Client: The target is IgGFc-binding protein N-terminal domain-containing protein, from bacteria: MDLNSLQMTVRNQTPYIAQYVIKKGDMVIARLPGIAPDAQMLIPTDSTYEVTASAFINGNTYTSAPLAVTGPMGFLAQVVQNPSQGTYEFNVVEIPTSKPNALIFEKTCLSPVVFTISKDGRPVQNVVVNNSFETQELFIDDVYYIYAVINGVTTDVYTTTNPNATITATVEHSDLGPGYFSLVID

The starting antibody Fv, with heavy (HC) and light (LC) chains each numbered sequentially, is: VH: QITLKESGPTLVKPTQTLTLTCSFSGFSLDTSLVYLGWIRQPPGKALEWLALIREYDPTYHTTSLKTRLTISKDTSKNQVVLTMTNMDPVDTATYYCARGTTTSGSNGFLRFIWGQGTTVTVSS VL: ELVLTQPPSVSAAPGQKVTISCSGSSSNIGEGYFSWYQQLPGTAPKLLIYDNNERPSGIPDRFSGSKSGTSATLGITGLQTGDEADYYCGTLDEDRSRIVFGGGTELTVL

Consultant: Every structure and binding effect here is computed, not measured.

Client: LC Glu94 touches target Cys109 and Leu110, hydrogen-bonding to the latter's backbone, while LC Asp95 bonds to target Gln81's backbone. Frankly, is LC E94Y with D95T bad news?

Consultant: Yes, predicted binding suffers. No reliable pose emerges, so neither substitution can be singled out.

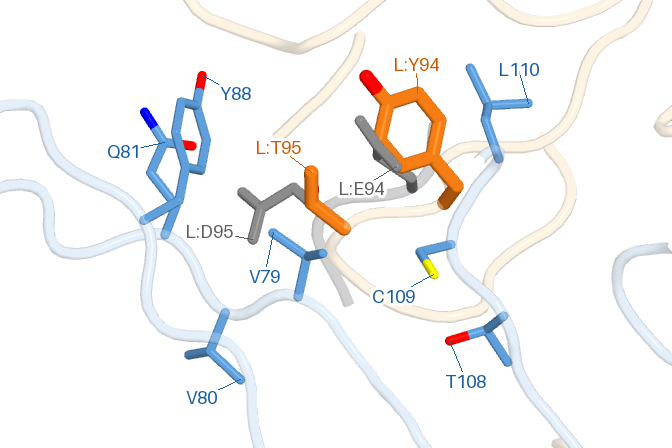
LC E94Y and D95T near target Gln81, Cys109 and Leu110, with old side chains gray, new ones orange and target residues blue. Dashes in these pictures mark polar contacts in a single prediction; the text goes by what most predictions agree on, which may be fewer bonds.

Client: HC Phe109 rests against target Phe133, and LC Gly32 grazes target Leu110. Should HC F109I with LC G32S be avoided?

Consultant: Yes, modelled binding drops. The mutant's placement is too uncertain to show why.

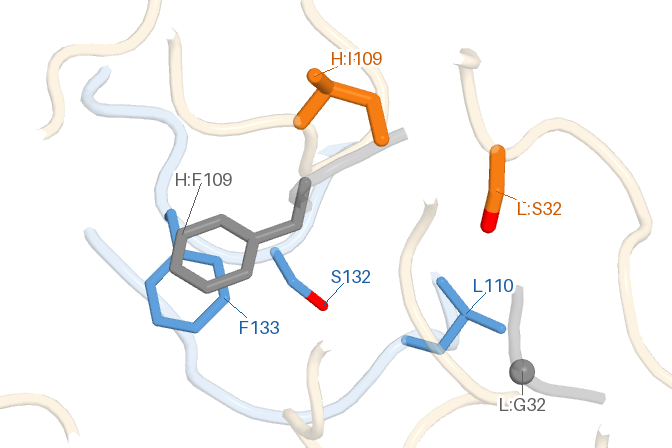
HC F109I and LC G32S with target Leu110, Ser132 and Phe133.

Client: HC Tyr60 hydrogen-bonds to target Glu106 and lies against Thr108 and Phe133. Were the binder to carry HC Y60S, how would it fare?

Consultant: Likely worse than the template, our best design so far. There is no dependable pose, but serine is probably too short to replace either the ring's packing or the hydroxyl's reach.

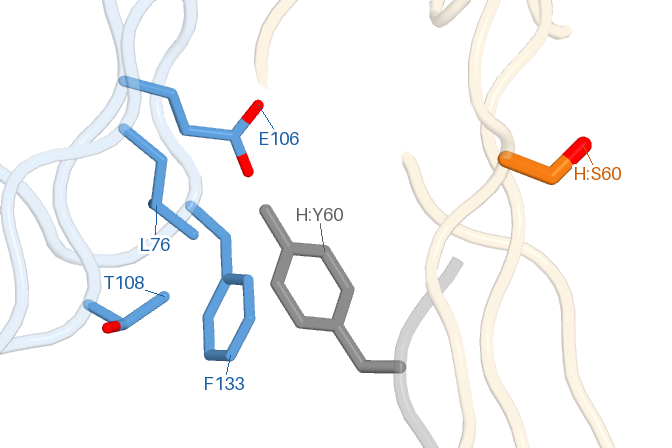
HC Y60S overlaid on the template's pose, with target Glu106, Thr108 and Phe133.

Client: Back to the acidic pair beside target Leu110 and Gln81. Does the mutant with LC E94M and D95K bind less well?

Consultant: Yes, less well in the prediction. Swapping two negative charges for one positive may matter, though no trustworthy structure supports that.

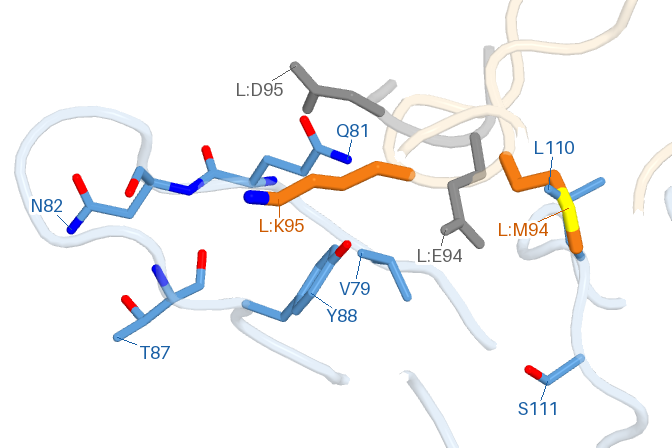
LC E94M and D95K overlaid on the template's pose, with target Gln81, Tyr88 and Leu110.

Client: HC Arg54 forms a salt bridge with target Glu106 and a hydrogen bond with Thr135, while HC Tyr56 leans on target Lys99. Is HC R54K with Y56D bad news?

Consultant: Yes, computed binding suffers. The pose is unresolved; losing the aromatic ring is one possible cause.

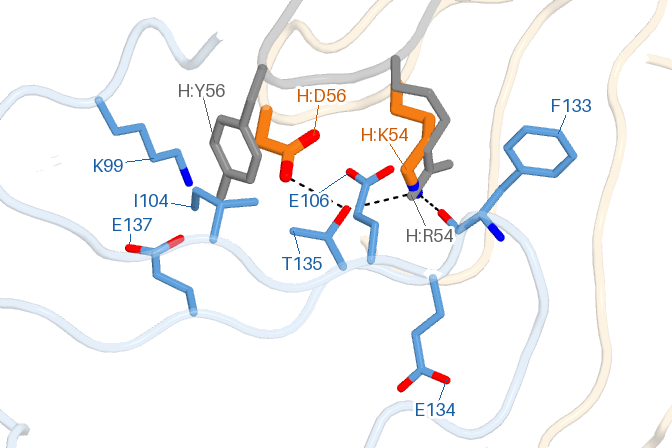
HC R54K and Y56D with target Lys99, Glu106, Thr135 and Glu137.

Client: HC Gly105 brushes target Asn130, and HC Ser106's backbone bonds to target Asn131. Should I avoid HC G105R with S106T?

Consultant: Yes, binding is expected to drop. Bulkier residues might strain this loop, but the mutant's contacts remain uncertain.

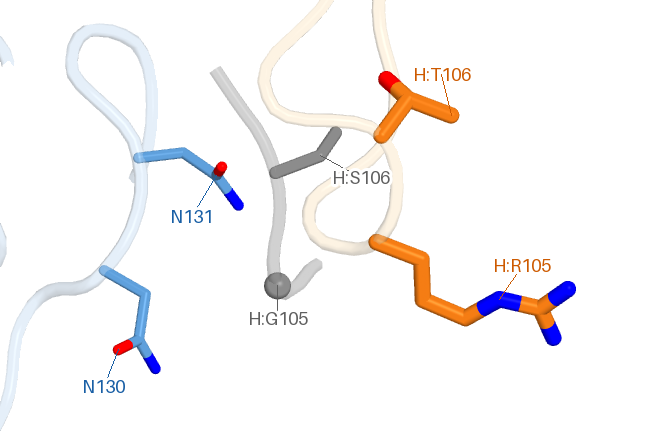
HC G105R and S106T beside target Asn130 and Asn131.

Client: How would LC E94Y fare alone, replacing the glutamate against target Cys109 and Leu110?

Consultant: Likely worse than the template, so this substitution is unfavorable by itself. Without a settled pose, I can only infer that tyrosine fails to reproduce glutamate's bond to the target backbone.

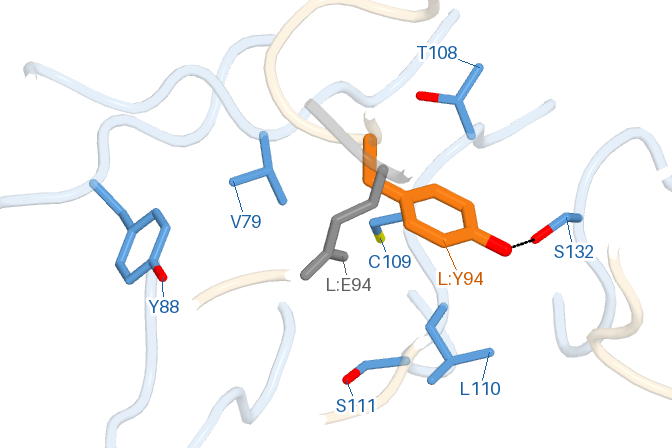
LC E94Y with target Val79, Cys109 and Leu110.

Client: HC R54K with LC D95S changes the partners of target Glu106 and Gln81, respectively. Does this mutant bind less well?

Consultant: No, it is predicted to bind far better, and becomes the template. HC Lys54 gives up the salt bridge, still bonds to target Thr135, and lies against Phe133 while bonding to its backbone. LC Ser95 only skims target Val79, Gln81 and Tyr88. Elsewhere, HC Ser32 gains a backbone bond to target Thr135, and HC Phe109 leaves target Phe133. Lysine's fit or removal of aspartate's charge could be responsible. This also casts suspicion on Y56D in the earlier pairing.

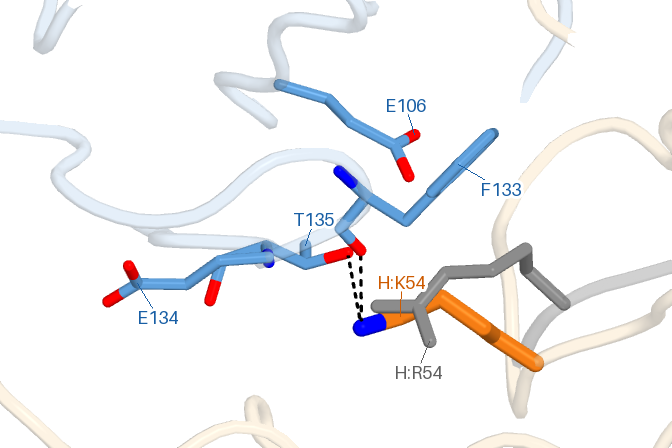
HC R54K with target Glu106, Phe133 and Thr135.

Client: HC Ser104 lightly touches target Asn131, as LC Gly32 does target Leu110. Is HC S104N with LC G32F bad news?

Consultant: Yes, predicted binding suffers badly. HC Asn104 holds no stable contact, and LC Phe32 still only grazes target Leu110. The contacts don't explain so large a loss.

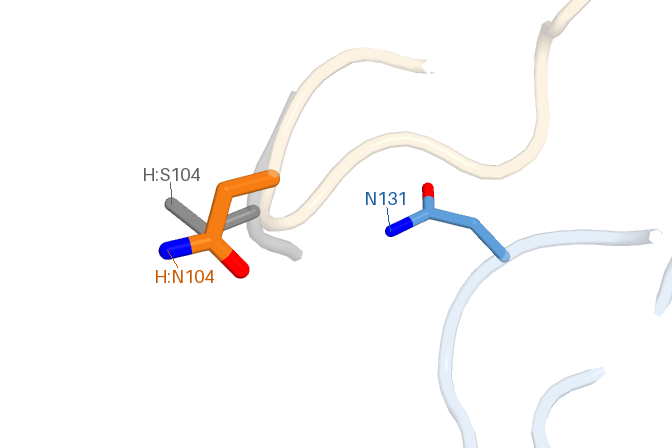
HC S104N beside target Asn131.

Client: HC Tyr60 bonds to target Glu106, and LC Ser26 brushes target Tyr88. Should HC Y60F with LC S26I be avoided?

Consultant: Yes, modelled binding drops sharply. HC Phe60 keeps no lasting contact, while LC Ile26 stays peripheral. The hydroxyl may anchor the ring, although the light-chain substitution could contribute.

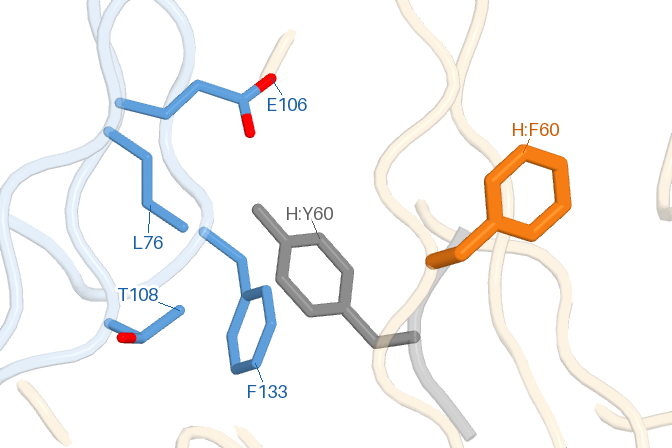
HC Y60F with target Leu76, Glu106, Thr108 and Phe133.

Client: HC Thr103's backbone bonds to target Asn131, which HC Gly108 just reaches. How would HC T103Y with G108N fare?

Consultant: Likely on par with the template, which stays. HC Tyr103 preserves the bond, plausibly because it needs no particular side chain, and HC Asn108 makes only glancing contact.

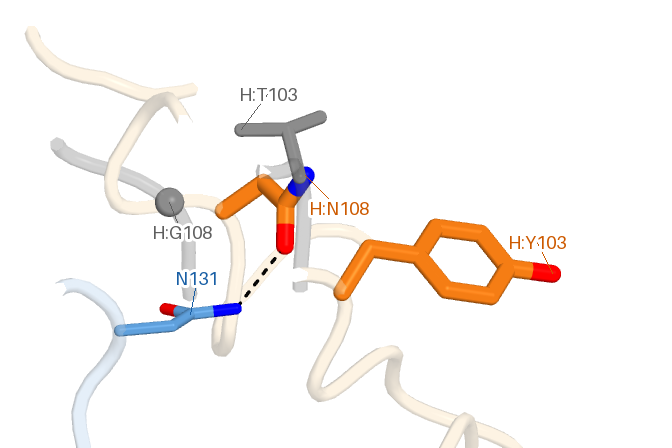
HC T103Y and G108N beside target Asn131, with the template overlaid on the mutant's pose.

Client: HC Gly108 grazes target Asn131, and LC Ser95 skims target Val79, Gln81 and Tyr88. Does HC G108N with LC S95T bind less well?

Consultant: No, computed binding improves, and both enter the template. HC Asn108 now hydrogen-bonds to target Asn131, while LC Thr95 settles against target Gln81 and Tyr88. Threonine's extra methyl group may fill space there, but neither substitution is isolated.

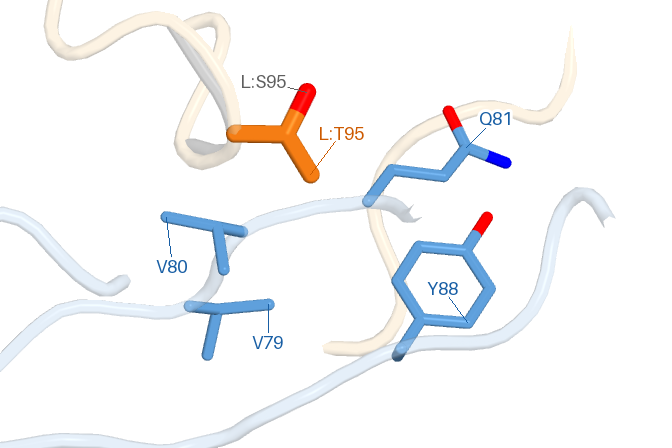
LC S95T with target Val79, Gln81 and Tyr88.

Client: HC Phe109 now contacts target Asn131, Ser132 and Phe133, and LC Thr95 meets target Gln81 and Tyr88. Is HC F109R with LC T95S bad news?

Consultant: Yes, predicted binding suffers greatly, with no credible pose. A charged arginine may be hard to accommodate there, and threonine's methyl is lost too.

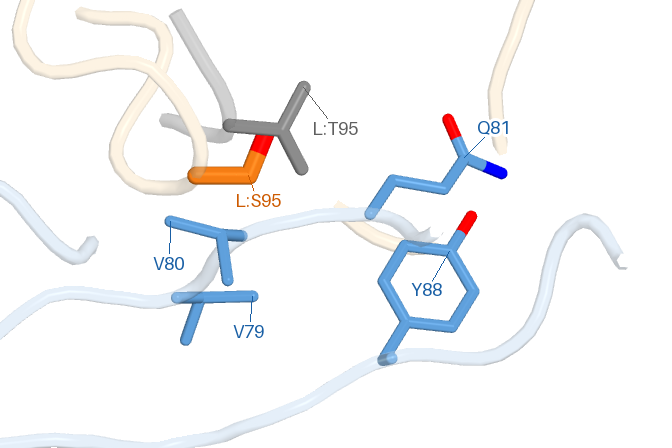
LC T95S overlaid on the template's pose, with target Val79, Gln81 and Tyr88.

Client: HC Pro58 sits against target Ile95. Should HC P58T be avoided?

Consultant: No, it boosts predicted binding and joins the template. HC Thr58 retains target Ile95, adds contact with Thr97 and hydrogen-bonds to Glu106. Nearby, HC Tyr56 trades its bond to target Lys99 for one from its backbone to target Ser98. Threonine probably suits this spot because it offers both a methyl for packing and a hydrogen-bond donor, which proline lacks.

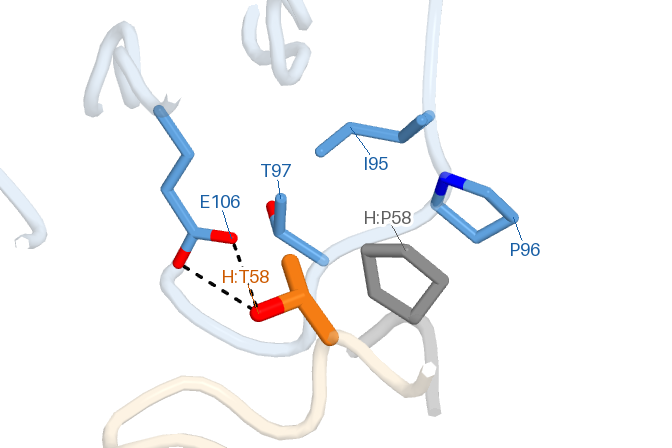
HC P58T with target Ile95, Thr97 and Glu106.

Client: LC Glu94 contacts target Val79, Cys109 and Leu110, and LC Ser97 hydrogen-bonds to target Thr108. How would LC E94N with S97T fare?

Consultant: Likely far worse than the template. The pose is uncertain, but asparagine may fall short of the target backbone, or threonine may crowd its neighbors.

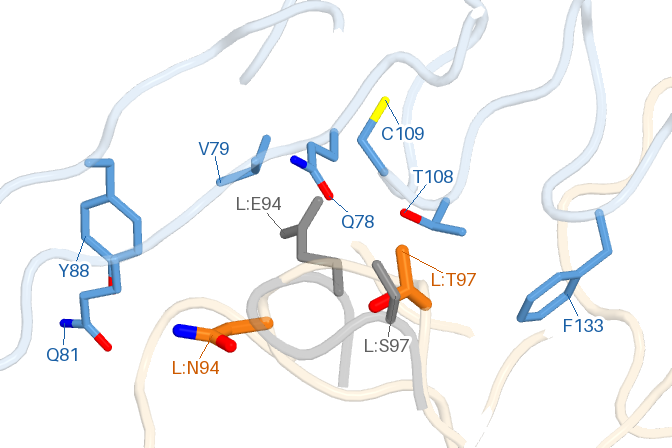
LC E94N and S97T overlaid on the template's pose, with target Val79, Thr108 and Cys109.

Client: HC Tyr60 touches target Leu76, Thr108 and Phe133 and bonds to Glu106; LC Ser27's backbone bonds to target Tyr88. Does HC Y60I with LC S27L bind less well?

Consultant: Yes, less well as modelled. HC Ile60 retains only target Phe133, whereas LC Leu27 keeps its bond. Losing tyrosine is the likelier cause, though LC Asn28 also slips off target Leu110.

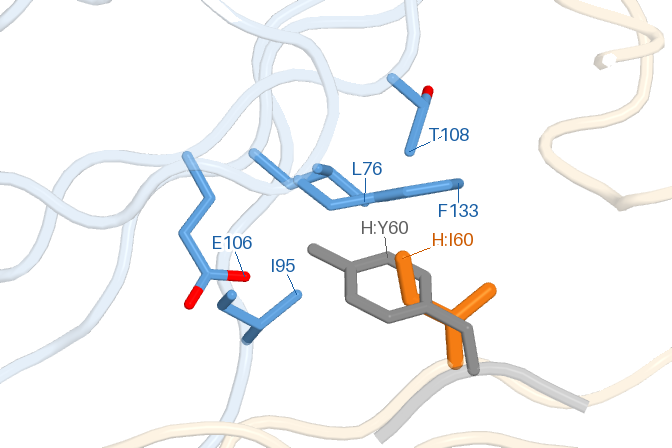
HC Y60I with target Leu76, Glu106, Thr108 and Phe133.

Client: HC Phe109 lies against target Leu110, Ser132 and Phe133, and LC Thr95 against target Gln81 and Tyr88. Is HC F109Q with LC T95S bad news?

Consultant: No, the prediction is neutral, and the template stays. HC Gln109 has no steady partner and LC Ser95 touches only lightly. However, HC Tyr35 reaches target Phe133, and HC Asn108 bonds to target Lys107 and Leu110's backbone, which may compensate.

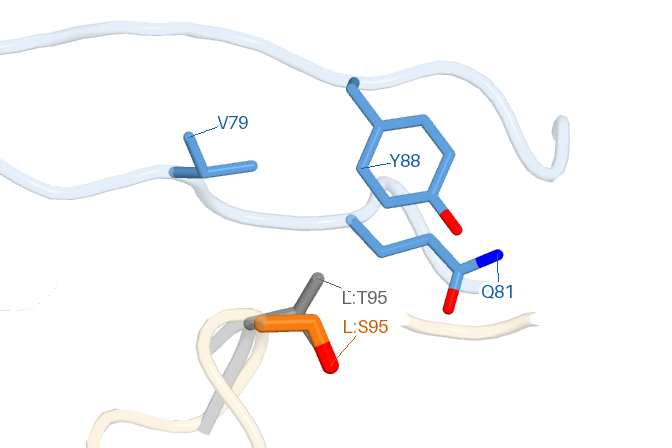
LC T95S with target Val79, Gln81 and Tyr88.

Client: Which design ranks best overall?

Consultant: The one carrying HC R54K, P58T and G108N with LC D95T. It is predicted to bind far better than the start, with a confidently modelled interface: VH: QITLKESGPTLVKPTQTLTLTCSFSGFSLDTSLVYLGWIRQPPGKALEWLALIKEYDTTYHTTSLKTRLTISKDTSKNQVVLTMTNMDPVDTATYYCARGTTTSGSNNFLRFIWGQGTTVTVSS VL: ELVLTQPPSVSAAPGQKVTISCSGSSSNIGEGYFSWYQQLPGTAPKLLIYDNNERPSGIPDRFSGSKSGTSATLGITGLQTGDEADYYCGTLDETRSRIVFGGGTELTVL

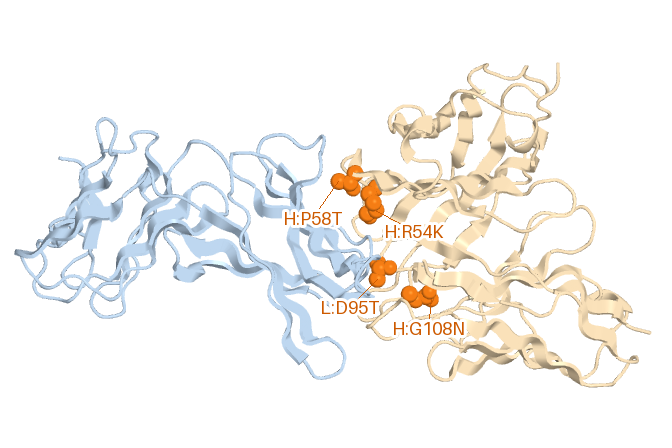
The whole complex, with the target pale blue, the binder pale orange and side chains differing from the start as orange spheres.

Client: What does this target want from a binder?

Consultant: The predictions favor nonpolar packing around target Phe133 and Leu110, supplied by residues including HC Leu52 and LC Leu92, with hydrogen bonds alongside. On the heavy chain, they favor Tyr60 and Thr58 offering hydroxyls to target Glu106, and Tyr56 lying along target Lys99. On the light chain, they favor Glu94 reaching the backbone of target Leu110.

With support only from paired substitutions, they also favor lysine at HC 54, asparagine at HC 108 and a small, uncharged hydroxyl residue at LC 95. HC 109 can be phenylalanine or glutamine, whereas mutants with isoleucine or arginine there rank lower. Above all, the predictions argue against replacing HC Tyr60 or LC Glu94, and more tentatively against enlarging LC Gly32 or the small residues at HC 104 to 106.